Designing a minibinder against a cyanobacterial GAF domain

The target is a GAF domain-containing protein from Cyanophyceae. Its site is mostly helical, with nonpolar side chains set among polar and charged ones.

Target sequence: MICFDQLIATLMQVMIENAGAETGALVLLEDNQLTVVAQCSGSRQCDLKKLAVADCATIPFSIIHSVEYTQETLALDDAVSESSFSTDPYIQHHQTRSLLCMPILKQNQLIGILYLENNLSTGVFTSDRLQVLKLLMTQAAISLENARSYEHLKD

Starting binder, 87 residues: SRRQRSTIAFLVQLLAINLFAEYGIDNEEEVEDMADEVLARVFGHKDIFIRHFAAEGEGLSEEEVREILADLKDELREFLRELRAAQ

Predicted starting complex, target first:
Amino acid sequence: MICFDQLIATLMQVMIENAGAETGALVLLEDNQLTVVAQCSGSRQCDLKKLAVADCATIPFSIIHSVEYTQETLALDDAVSESSFSTDPYIQHHQTRSLLCMPILKQNQLIGILYLENNLSTGVFTSDRLQVLKLLMTQAAISLENARSYEHLKD
Amino acid sequence: SRRQRSTIAFLVQLLAINLFAEYGIDNEEEVEDMADEVLARVFGHKDIFIRHFAAEGEGLSEEEVREILADLKDELREFLRELRAAQ
């Protein structure tokens, strides 16, 4: 069955596994607001409860906001050591090591943001891994929008 | 590997959603049957299997992903061409 929630959960599993991430979150732009639609940890099960980015305790808001503004991928080898973001309450509290935050673009329009984290090691999100993740996310962006339209037609 | 097979199955799902939308196919059972048929073709193609699964080890490289995407797109288009010809 093609289901939007199932596609999101599968997407996050594949991205976490291919990136070597420990945890991740997916943020989608809905009605000009960024909404967290998935929070995934090492259990491979995702929490699909929607909430505003500012209310989400499992992601660093400053990182998400920076990528929203720049629309460029942000990778930090050791986030807690990075002066631009070290004052983020999430990063300070969790002592965040490797993180990757990637805009999801379709035809140069932001449709979402992918956040991945690994606190077991620094420098996990190498440029080779990033290139693979960008390819996967490019395909996923198109399919996410098509799956959302498909779900609405079923209703 | 299991990771590689899961990634390929995911790519088939993504590409199938996009191509089925192009052909206006919206019946859930028909979509699942078509996706299963495409997966069987992909994993039955010895050349694709040898090229992408023969090496054990790390995850897929960028070049491997691009080759898999091209091969999957070709298989899906061939399947849809056959389906259209049968109508």
């Amino acid at each position: 069955m093609i289901c939007f929630d199932q596609l999101i959960a599968t997407l996050m599993q594949v991205m976490i596994e291919n990136a070597g991430a420990e945890t991740g979150a997916l943020v989608l732009l809905e009605d000009n607001q960024l909404t967290v639609v998935a929070q995934c940890s090492g259990s491979r099960q995702c929490d699909l409860k929607k909430l505003a980015v500012a209310d989400c305790a499992t992601i660093p808001f400053s990182i998400i906001h920076s990528v929203e503004y720049t629309q460029e991928t942000l990778a930090l080898d050791d986030a807690v050591s990075e002066s631009s973001f070290s004052t983020d309450p999430y990063i300070q509290h969790h002592q965040t090591r490797s993180l990757l935050c990637m805009p999801i673009l379709k035809q140069n329009q932001l449709i979402g943001i992918l956040y991945l984290e690994n606190n077991l090691s620094t420098g996990v999100f190498t440029s080779d891994r990033l290139q693979v993740l960008k390819l996967l996310m490019t395909q996923a962006a198109i399919s996410l929008e098509n799956a959302r339209s498909y779900e609405h037609l079923k209703d | 590997s299991r990771r590689q097979r899961s990634t390929i199955a995911f790519l088939v799902q993504l590409l199938a959603i996009n191509l089925f939308a192009e052909y206006g196919i919206d019946n859930e059972e028909e979509v699942e049957d078509m996706a299963d048929e495409v997966l069987a073709r992909v994993f039955g193609h010895k050349d694709i299997f040898i090229r992408h699964f023969a090496a054990e080890g790390e995850g897929l490289s960028e070049e491997e992903v691009r080759e898999i995407l091209a091969d999957l797109k070709d298989e899906l288009r061939e399947f849809l061409r056959e389906l259209r010809a049968a109508q």

The binder's first helix runs along the target, from around Val14 to Ser143 and Asn146, while its other two helices add contacts at the edges. All structures and outcomes here are computed by a model, with no experimental check. Each candidate mutates the running best, initially the starting binder, and replaces it only by outperforming it.

Q: What does F10Q/L14I do?

A: It is predicted to be harmful, and no reliable pose emerges. Binder Phe10 rests on target Thr10, Leu11 and Val14, and binder Leu14 on target Gln139, Ala140 and Ser143. Glutamine makes the first contact polar and isoleucine reshapes the second, so either could spoil the fit.

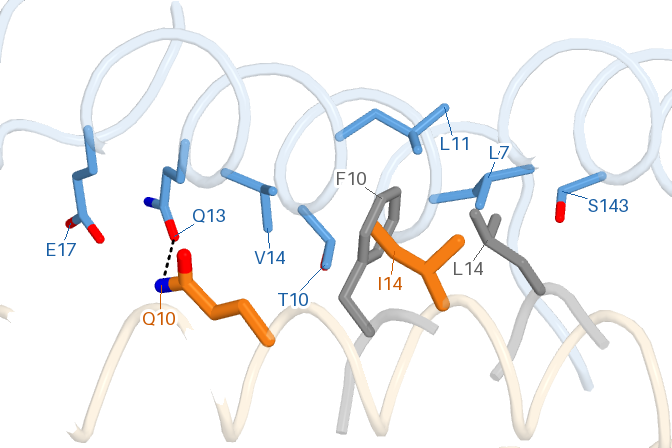
F10Q/L14I near target Thr10, Leu11, Val14 and Ser143, with old side chains gray, new ones orange and target residues blue. Here and below, any dashes link polar atoms that lie close in one sampled model; only those that persist from model to model count as bonds in the text.

Q: How does T7S/N18S/S61T fare?

A: It underperforms in silico, with no dependable placement. In the first helix, binder Thr7 hydrogen-bonds to target Asn18, and binder Asn18 to target Ser143 and Asn146. Serine may be too small to preserve the fit at either spot. Binder Ser61, in a loop, only grazes the target.

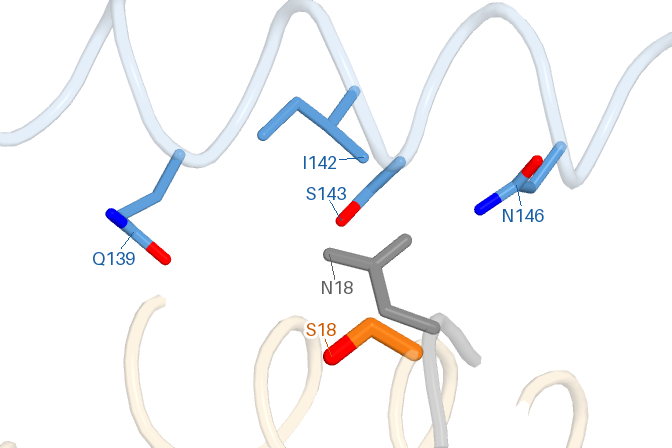
N18S, laid onto the earlier pose, near target Ile142, Ser143 and Asn146.

Q: What comes of Q13K/A21L?

A: The candidate is inferior by the score, and its docking is uncertain. Binder Gln13 only brushes target Leu7 and Thr10, as binder Ala21 does target Asn146. Such light contacts do not explain the loss.

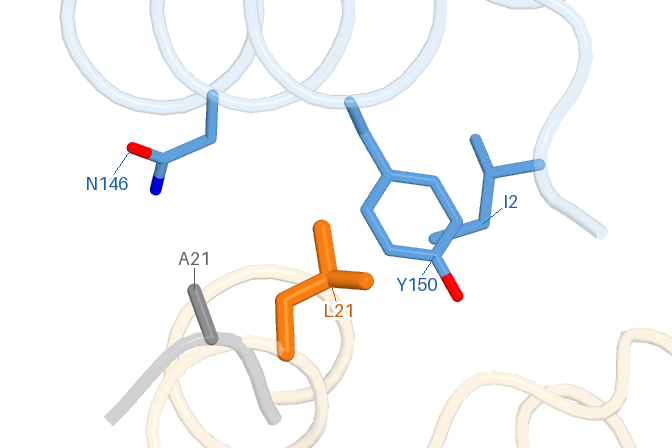
A21L near target Ile2, Asn146 and Tyr150.

Q: What about F10H/E32K?

A: Weaker binding is predicted, without a trustworthy pose. Histidine keeps a ring at binder position 10 but is more polar, which may suit target Leu11 and Val14 poorly. In the second helix, lysine replaces binder Glu32, which hydrogen-bonds to the backbone of target Met1.

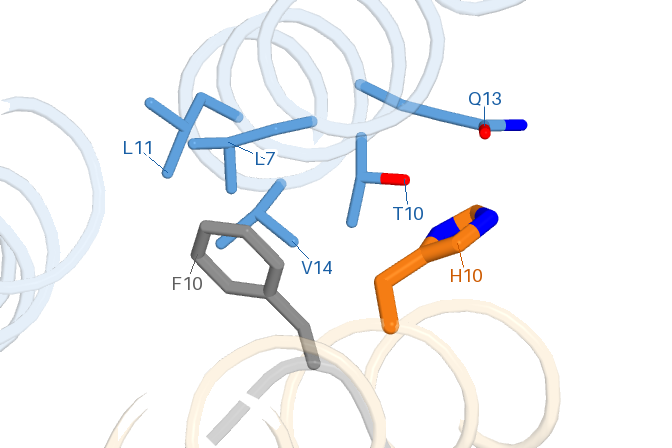
F10H near target Thr10, Leu11 and Val14.

Q: How does S6Y/N18V/L60I compare?

A: It underperforms in silico, and the model cannot place it with confidence. Valine cannot make the side-chain hydrogen bonds of binder Asn18 to target Ser143 and Asn146. Binder Ser6 and Leu60 have only glancing contacts, though a bulky tyrosine could also contribute to the loss.

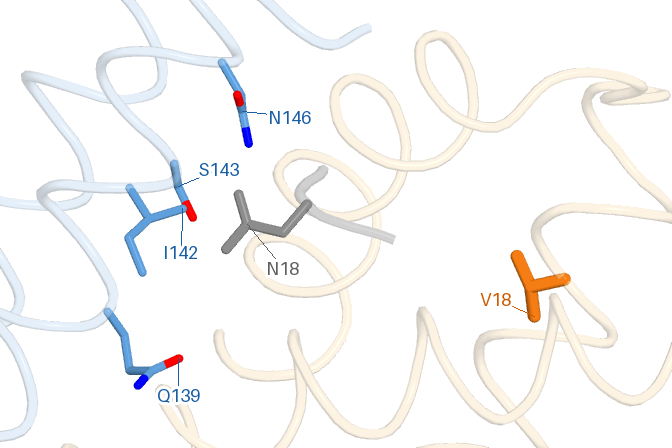
N18V, laid onto the earlier pose, near target Ile142, Ser143 and Asn146.

Q: What is the effect of S6E/A55S/E56D?

A: It is predicted to be helpful and becomes the running best. Binder Ser6 just grazes target Val14, whereas Glu6 hydrogen-bonds to target Gln13 and forms a salt bridge with target Arg44, despite the like charge of target Glu17 nearby. Binder loop positions 55 and 56 have no lasting target contact before or after. Glu6 is the visible change, but it is not tested alone.

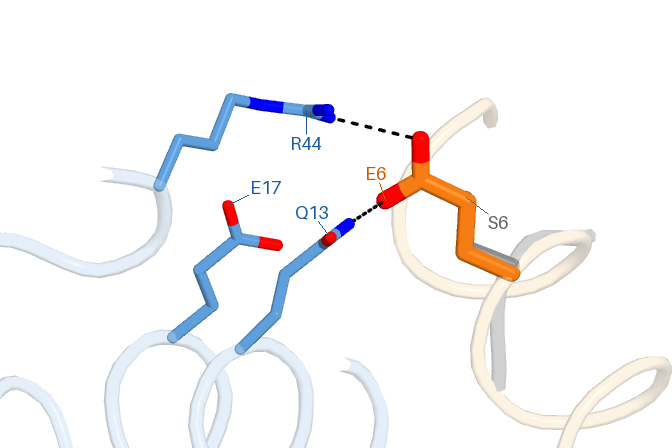
S6E near target Gln13, Glu17 and Arg44.

Q: What happens with T7Q/L11W/S61T?

A: It is predicted to bind much more weakly, and no convincing pose is found. Binder Leu11 sits against target Leu136, where tryptophan may be too large. The longer glutamine could also upset the hydrogen bond from binder position 7 to target Asn18.

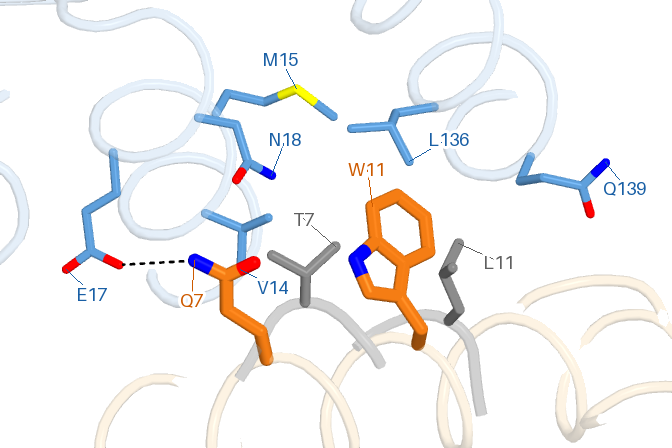
T7Q/L11W near target Val14, Asn18, Leu136 and Gln139.

Q: How does E6S/E28D/R66N do?

A: This combination is predicted to be harmful, leaving the pose unresolved. Serine gives up the salt bridge from binder Glu6 to target Arg44. Binder Glu28 pairs with target Lys154 and binder Arg66 leans on target Leu135, and their shorter replacements may not reach.

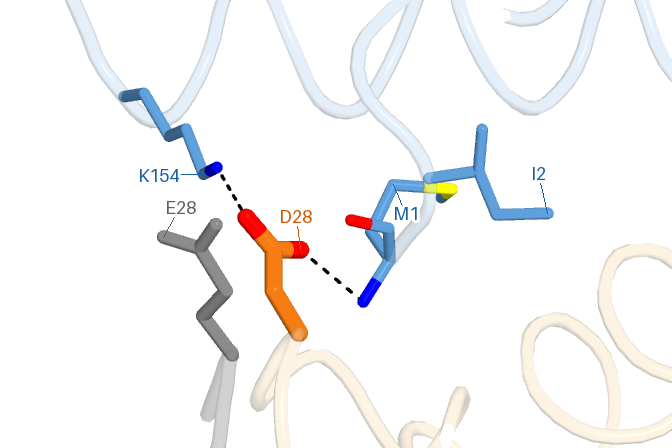
E28D near target Met1, Ile2 and Lys154.

Q: What does R3L/N18Y/Y23N bring?

A: It is far superior by the score and takes over as the running best. Binder Leu3 lies against target Glu17 and Asn18, where Arg3 packs against only Glu17. Binder Tyr18 keeps contact with target Ile142 but loses the asparagine's hydrogen bonds, and binder position 23 still has no stable contact.

The pose also shifts. Binder Thr7, Phe10 and Leu11 gain packing against target Asn18, Leu7 and Leu135, respectively, while contacts such as binder Glu32 on target Met1 disappear. The gain may reflect this reseating and cannot be assigned to one mutation.

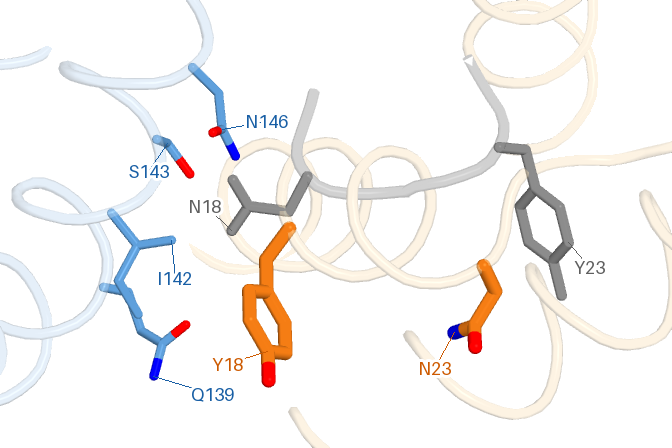
N18Y/Y23N, with target Gln139, Ile142, Ser143 and Asn146.

Q: What follows from Y18N/A21F?

A: Tighter binding is predicted, so this candidate is the new running best. Restored binder Asn18 hydrogen-bonds to target Gln139, Ser143 and Asn146, where tyrosine offers only packing on target Ile142. Binder Phe21 reaches target Ile2, Asn146 and Tyr150, a surface alanine hardly meets. Both the polar network and the ring's coverage plausibly help.

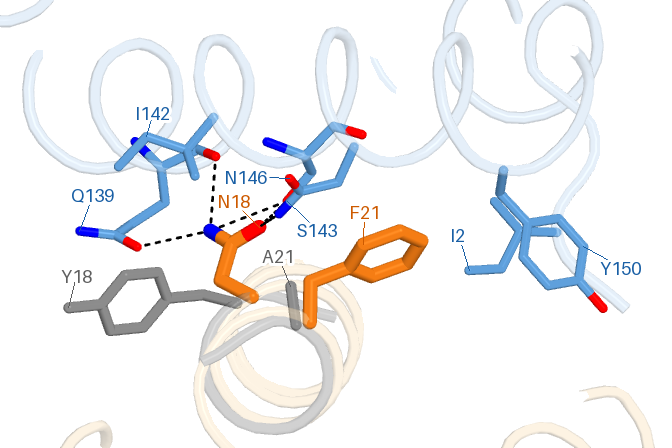
Y18N/A21F near target Ile2, Gln139, Ser143, Asn146 and Tyr150.

Q: How does L3H/L14H/A86G turn out?

A: It underperforms by a wide margin in silico. Binder His3 hydrogen-bonds to target Glu17 but leaves target Asn18. Binder His14 hydrogen-bonds to target Ser143 but loses the leucine's packing on target Gln139, and binder Gly86 lets go of target Tyr150. The pose shifts, undoing the packing recently gained by binder Thr7, Phe10 and Leu11. The new polar contacts apparently do not compensate.

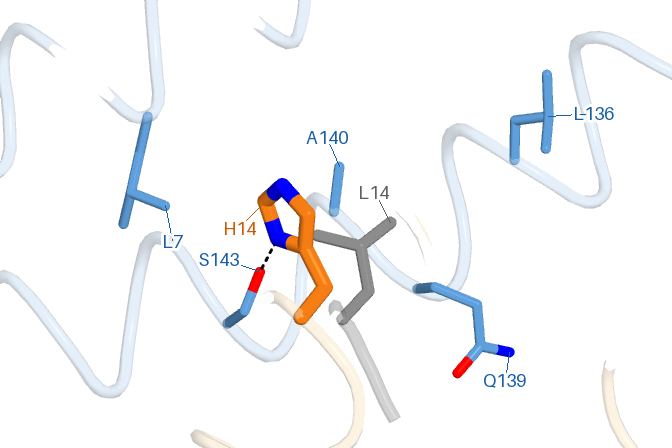
L14H near target Gln139, Ala140 and Ser143.

Q: What results from L3G/N18D/F21L?

A: It is predicted to bind more weakly. Binder Gly3 has no side chain to lay against target Glu17 and Asn18. Binder Asp18 keeps the hydrogen bonds to target side chains but loses those to the backbone of target Gln139 and Ser143, probably because it lacks asparagine's donor group. Binder Leu21 touches the same residues as phenylalanine, so its part is unclear.

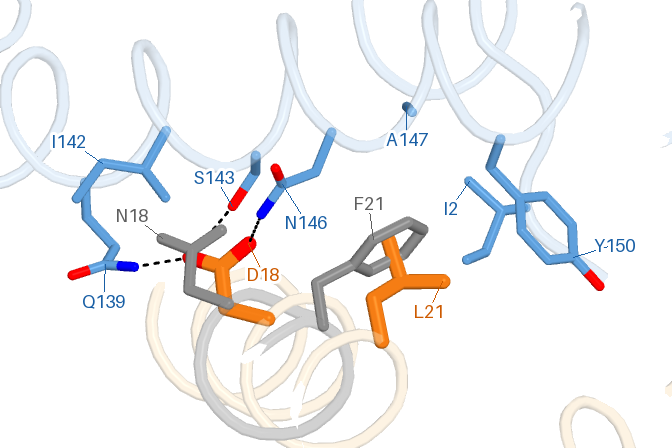
N18D/F21L near target Ile2, Gln139, Ser143, Asn146 and Tyr150.

Q: Where does E6A/L14A land?

A: It is far inferior by the score. Binder Ala14 keeps the backbone hydrogen bond to target Ser143 but no longer packs on target Gln139 and Ala140. The pose shifts, and binder Leu11 loses target Leu135. Binder Glu6 has no steady salt bridge in the running best, only the like charge of target Glu17 nearby, so the missing leucine seems the likelier cause.

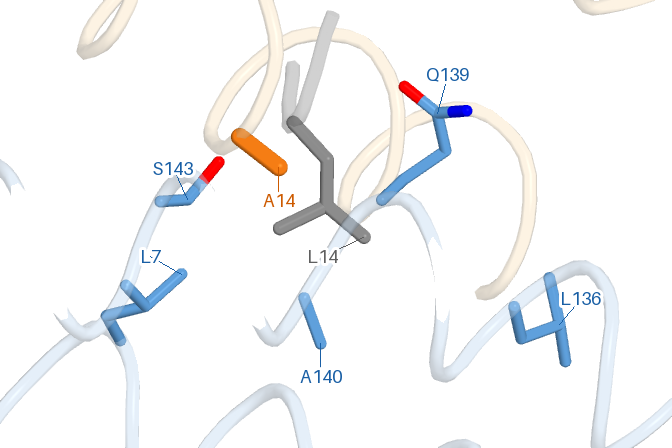
L14A near target Gln139, Ala140 and Ser143.

Q: What does E6K/R51K/A86M do?

A: It is predicted to be harmless but no real gain, and the running best stays. Binder Lys6 forms a salt bridge with target Glu17 and touches target Val14, but sits near the like charge of target Arg44, so the effects may cancel. Binder Lys51 rests on target Asp128 as arginine does. Binder Met86 adds target Met1 and Ile2 to alanine's contact with target Tyr150, without evident net benefit.

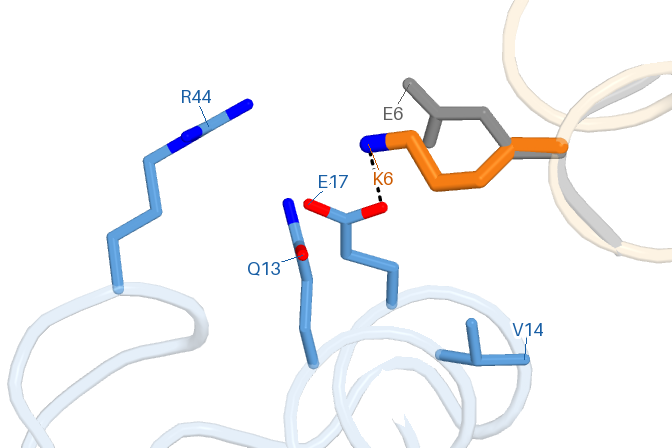
E6K near target Val14, Glu17 and Arg44.

Q: How does Q4R/F21S perform?

A: The pair is predicted to be very harmful. Binder Ser21 merely skims target Asn146, giving up the ring's contacts with target Ile2 and Tyr150. The pose shifts, and binder Leu3 loses its packing at the other end of the helix. Binder Arg4 adds only a faint contact with target Glu17, so loss of the ring is the more plausible cause.

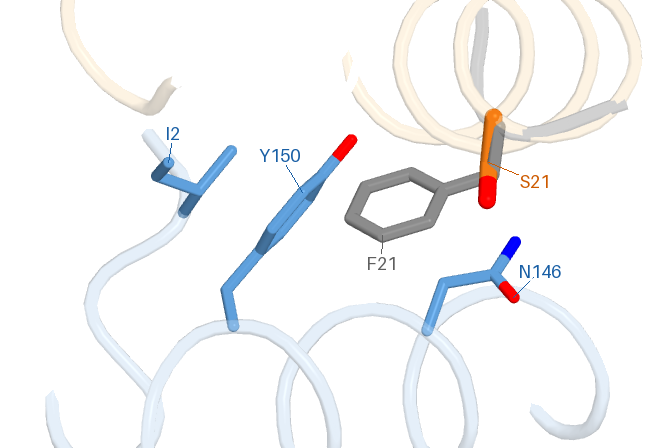
F21S near target Ile2, Asn146 and Tyr150.

Q: What is the outcome of N18L/F21I/H52Y?

A: Much weaker binding is predicted, with no credible pose. Leucine cannot supply the hydrogen-bond network of binder Asn18, and isoleucine covers less surface than binder Phe21. Binder His52, in the second helix, hydrogen-bonds to target Asn18 and packs on target Arg129 and Val132, where tyrosine may be too long. Any of these could contribute.

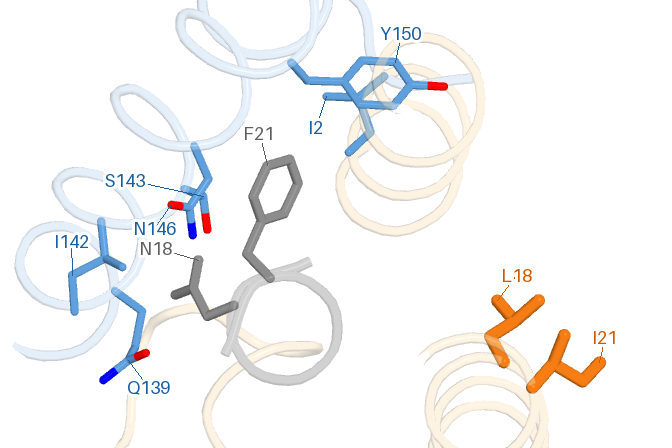
N18L/F21I, laid onto the earlier pose, near target Ile2, Ser143, Asn146 and Tyr150.

The overall best is the Y18N/A21F candidate, which differs from the start by R3L/S6E/A21F/Y23N/A55S/E56D. It far outperforms the start in silico, and its interface is predicted with confidence.

Final sequence: SRLQRETIAFLVQLLAINLFFENGIDNEEEVEDMADEVLARVFGHKDIFIRHFASDGEGLSEEEVREILADLKDELREFLRELRAAQ

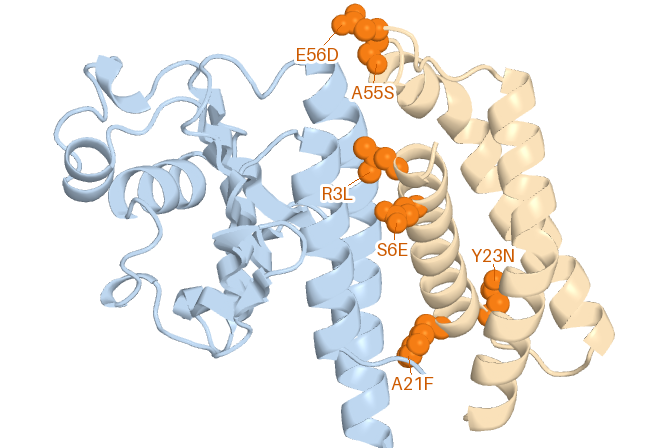
The final complex, with the target pale blue, the binder pale orange and side chains that differ from the start as orange spheres.

The predictions favor a first helix with a well-fitted nonpolar face, although every candidate combines mutations, so each preference is an inference. That face has binder Phe10 on target Leu7, Leu11 and Val14, binder Leu11 on target Leu135 and Leu136, and binder Leu14 on target Gln139 and Ala140. At one end, binder Leu3 covers target Glu17 and Asn18. At the other, a large hydrophobic side chain at binder position 21, phenylalanine in the best design, covers target Ile2 and Tyr150.

The favored polar contacts are binder Thr7 and His52 with target Asn18, and binder Asn18 with target Gln139, Ser143 and Asn146, though tyrosine at binder position 18 also appears in an improved design. Binder Ile48 and Phe49 add second-helix packing on target Val132 and Leu135, and binder position 6 appears to accept either charge. The predictions argue against polar replacements at binder positions 10 and 14, tryptophan at 11, and very small side chains at 3, 14 or 21, and they give no support to serine, aspartate, valine or leucine at 18.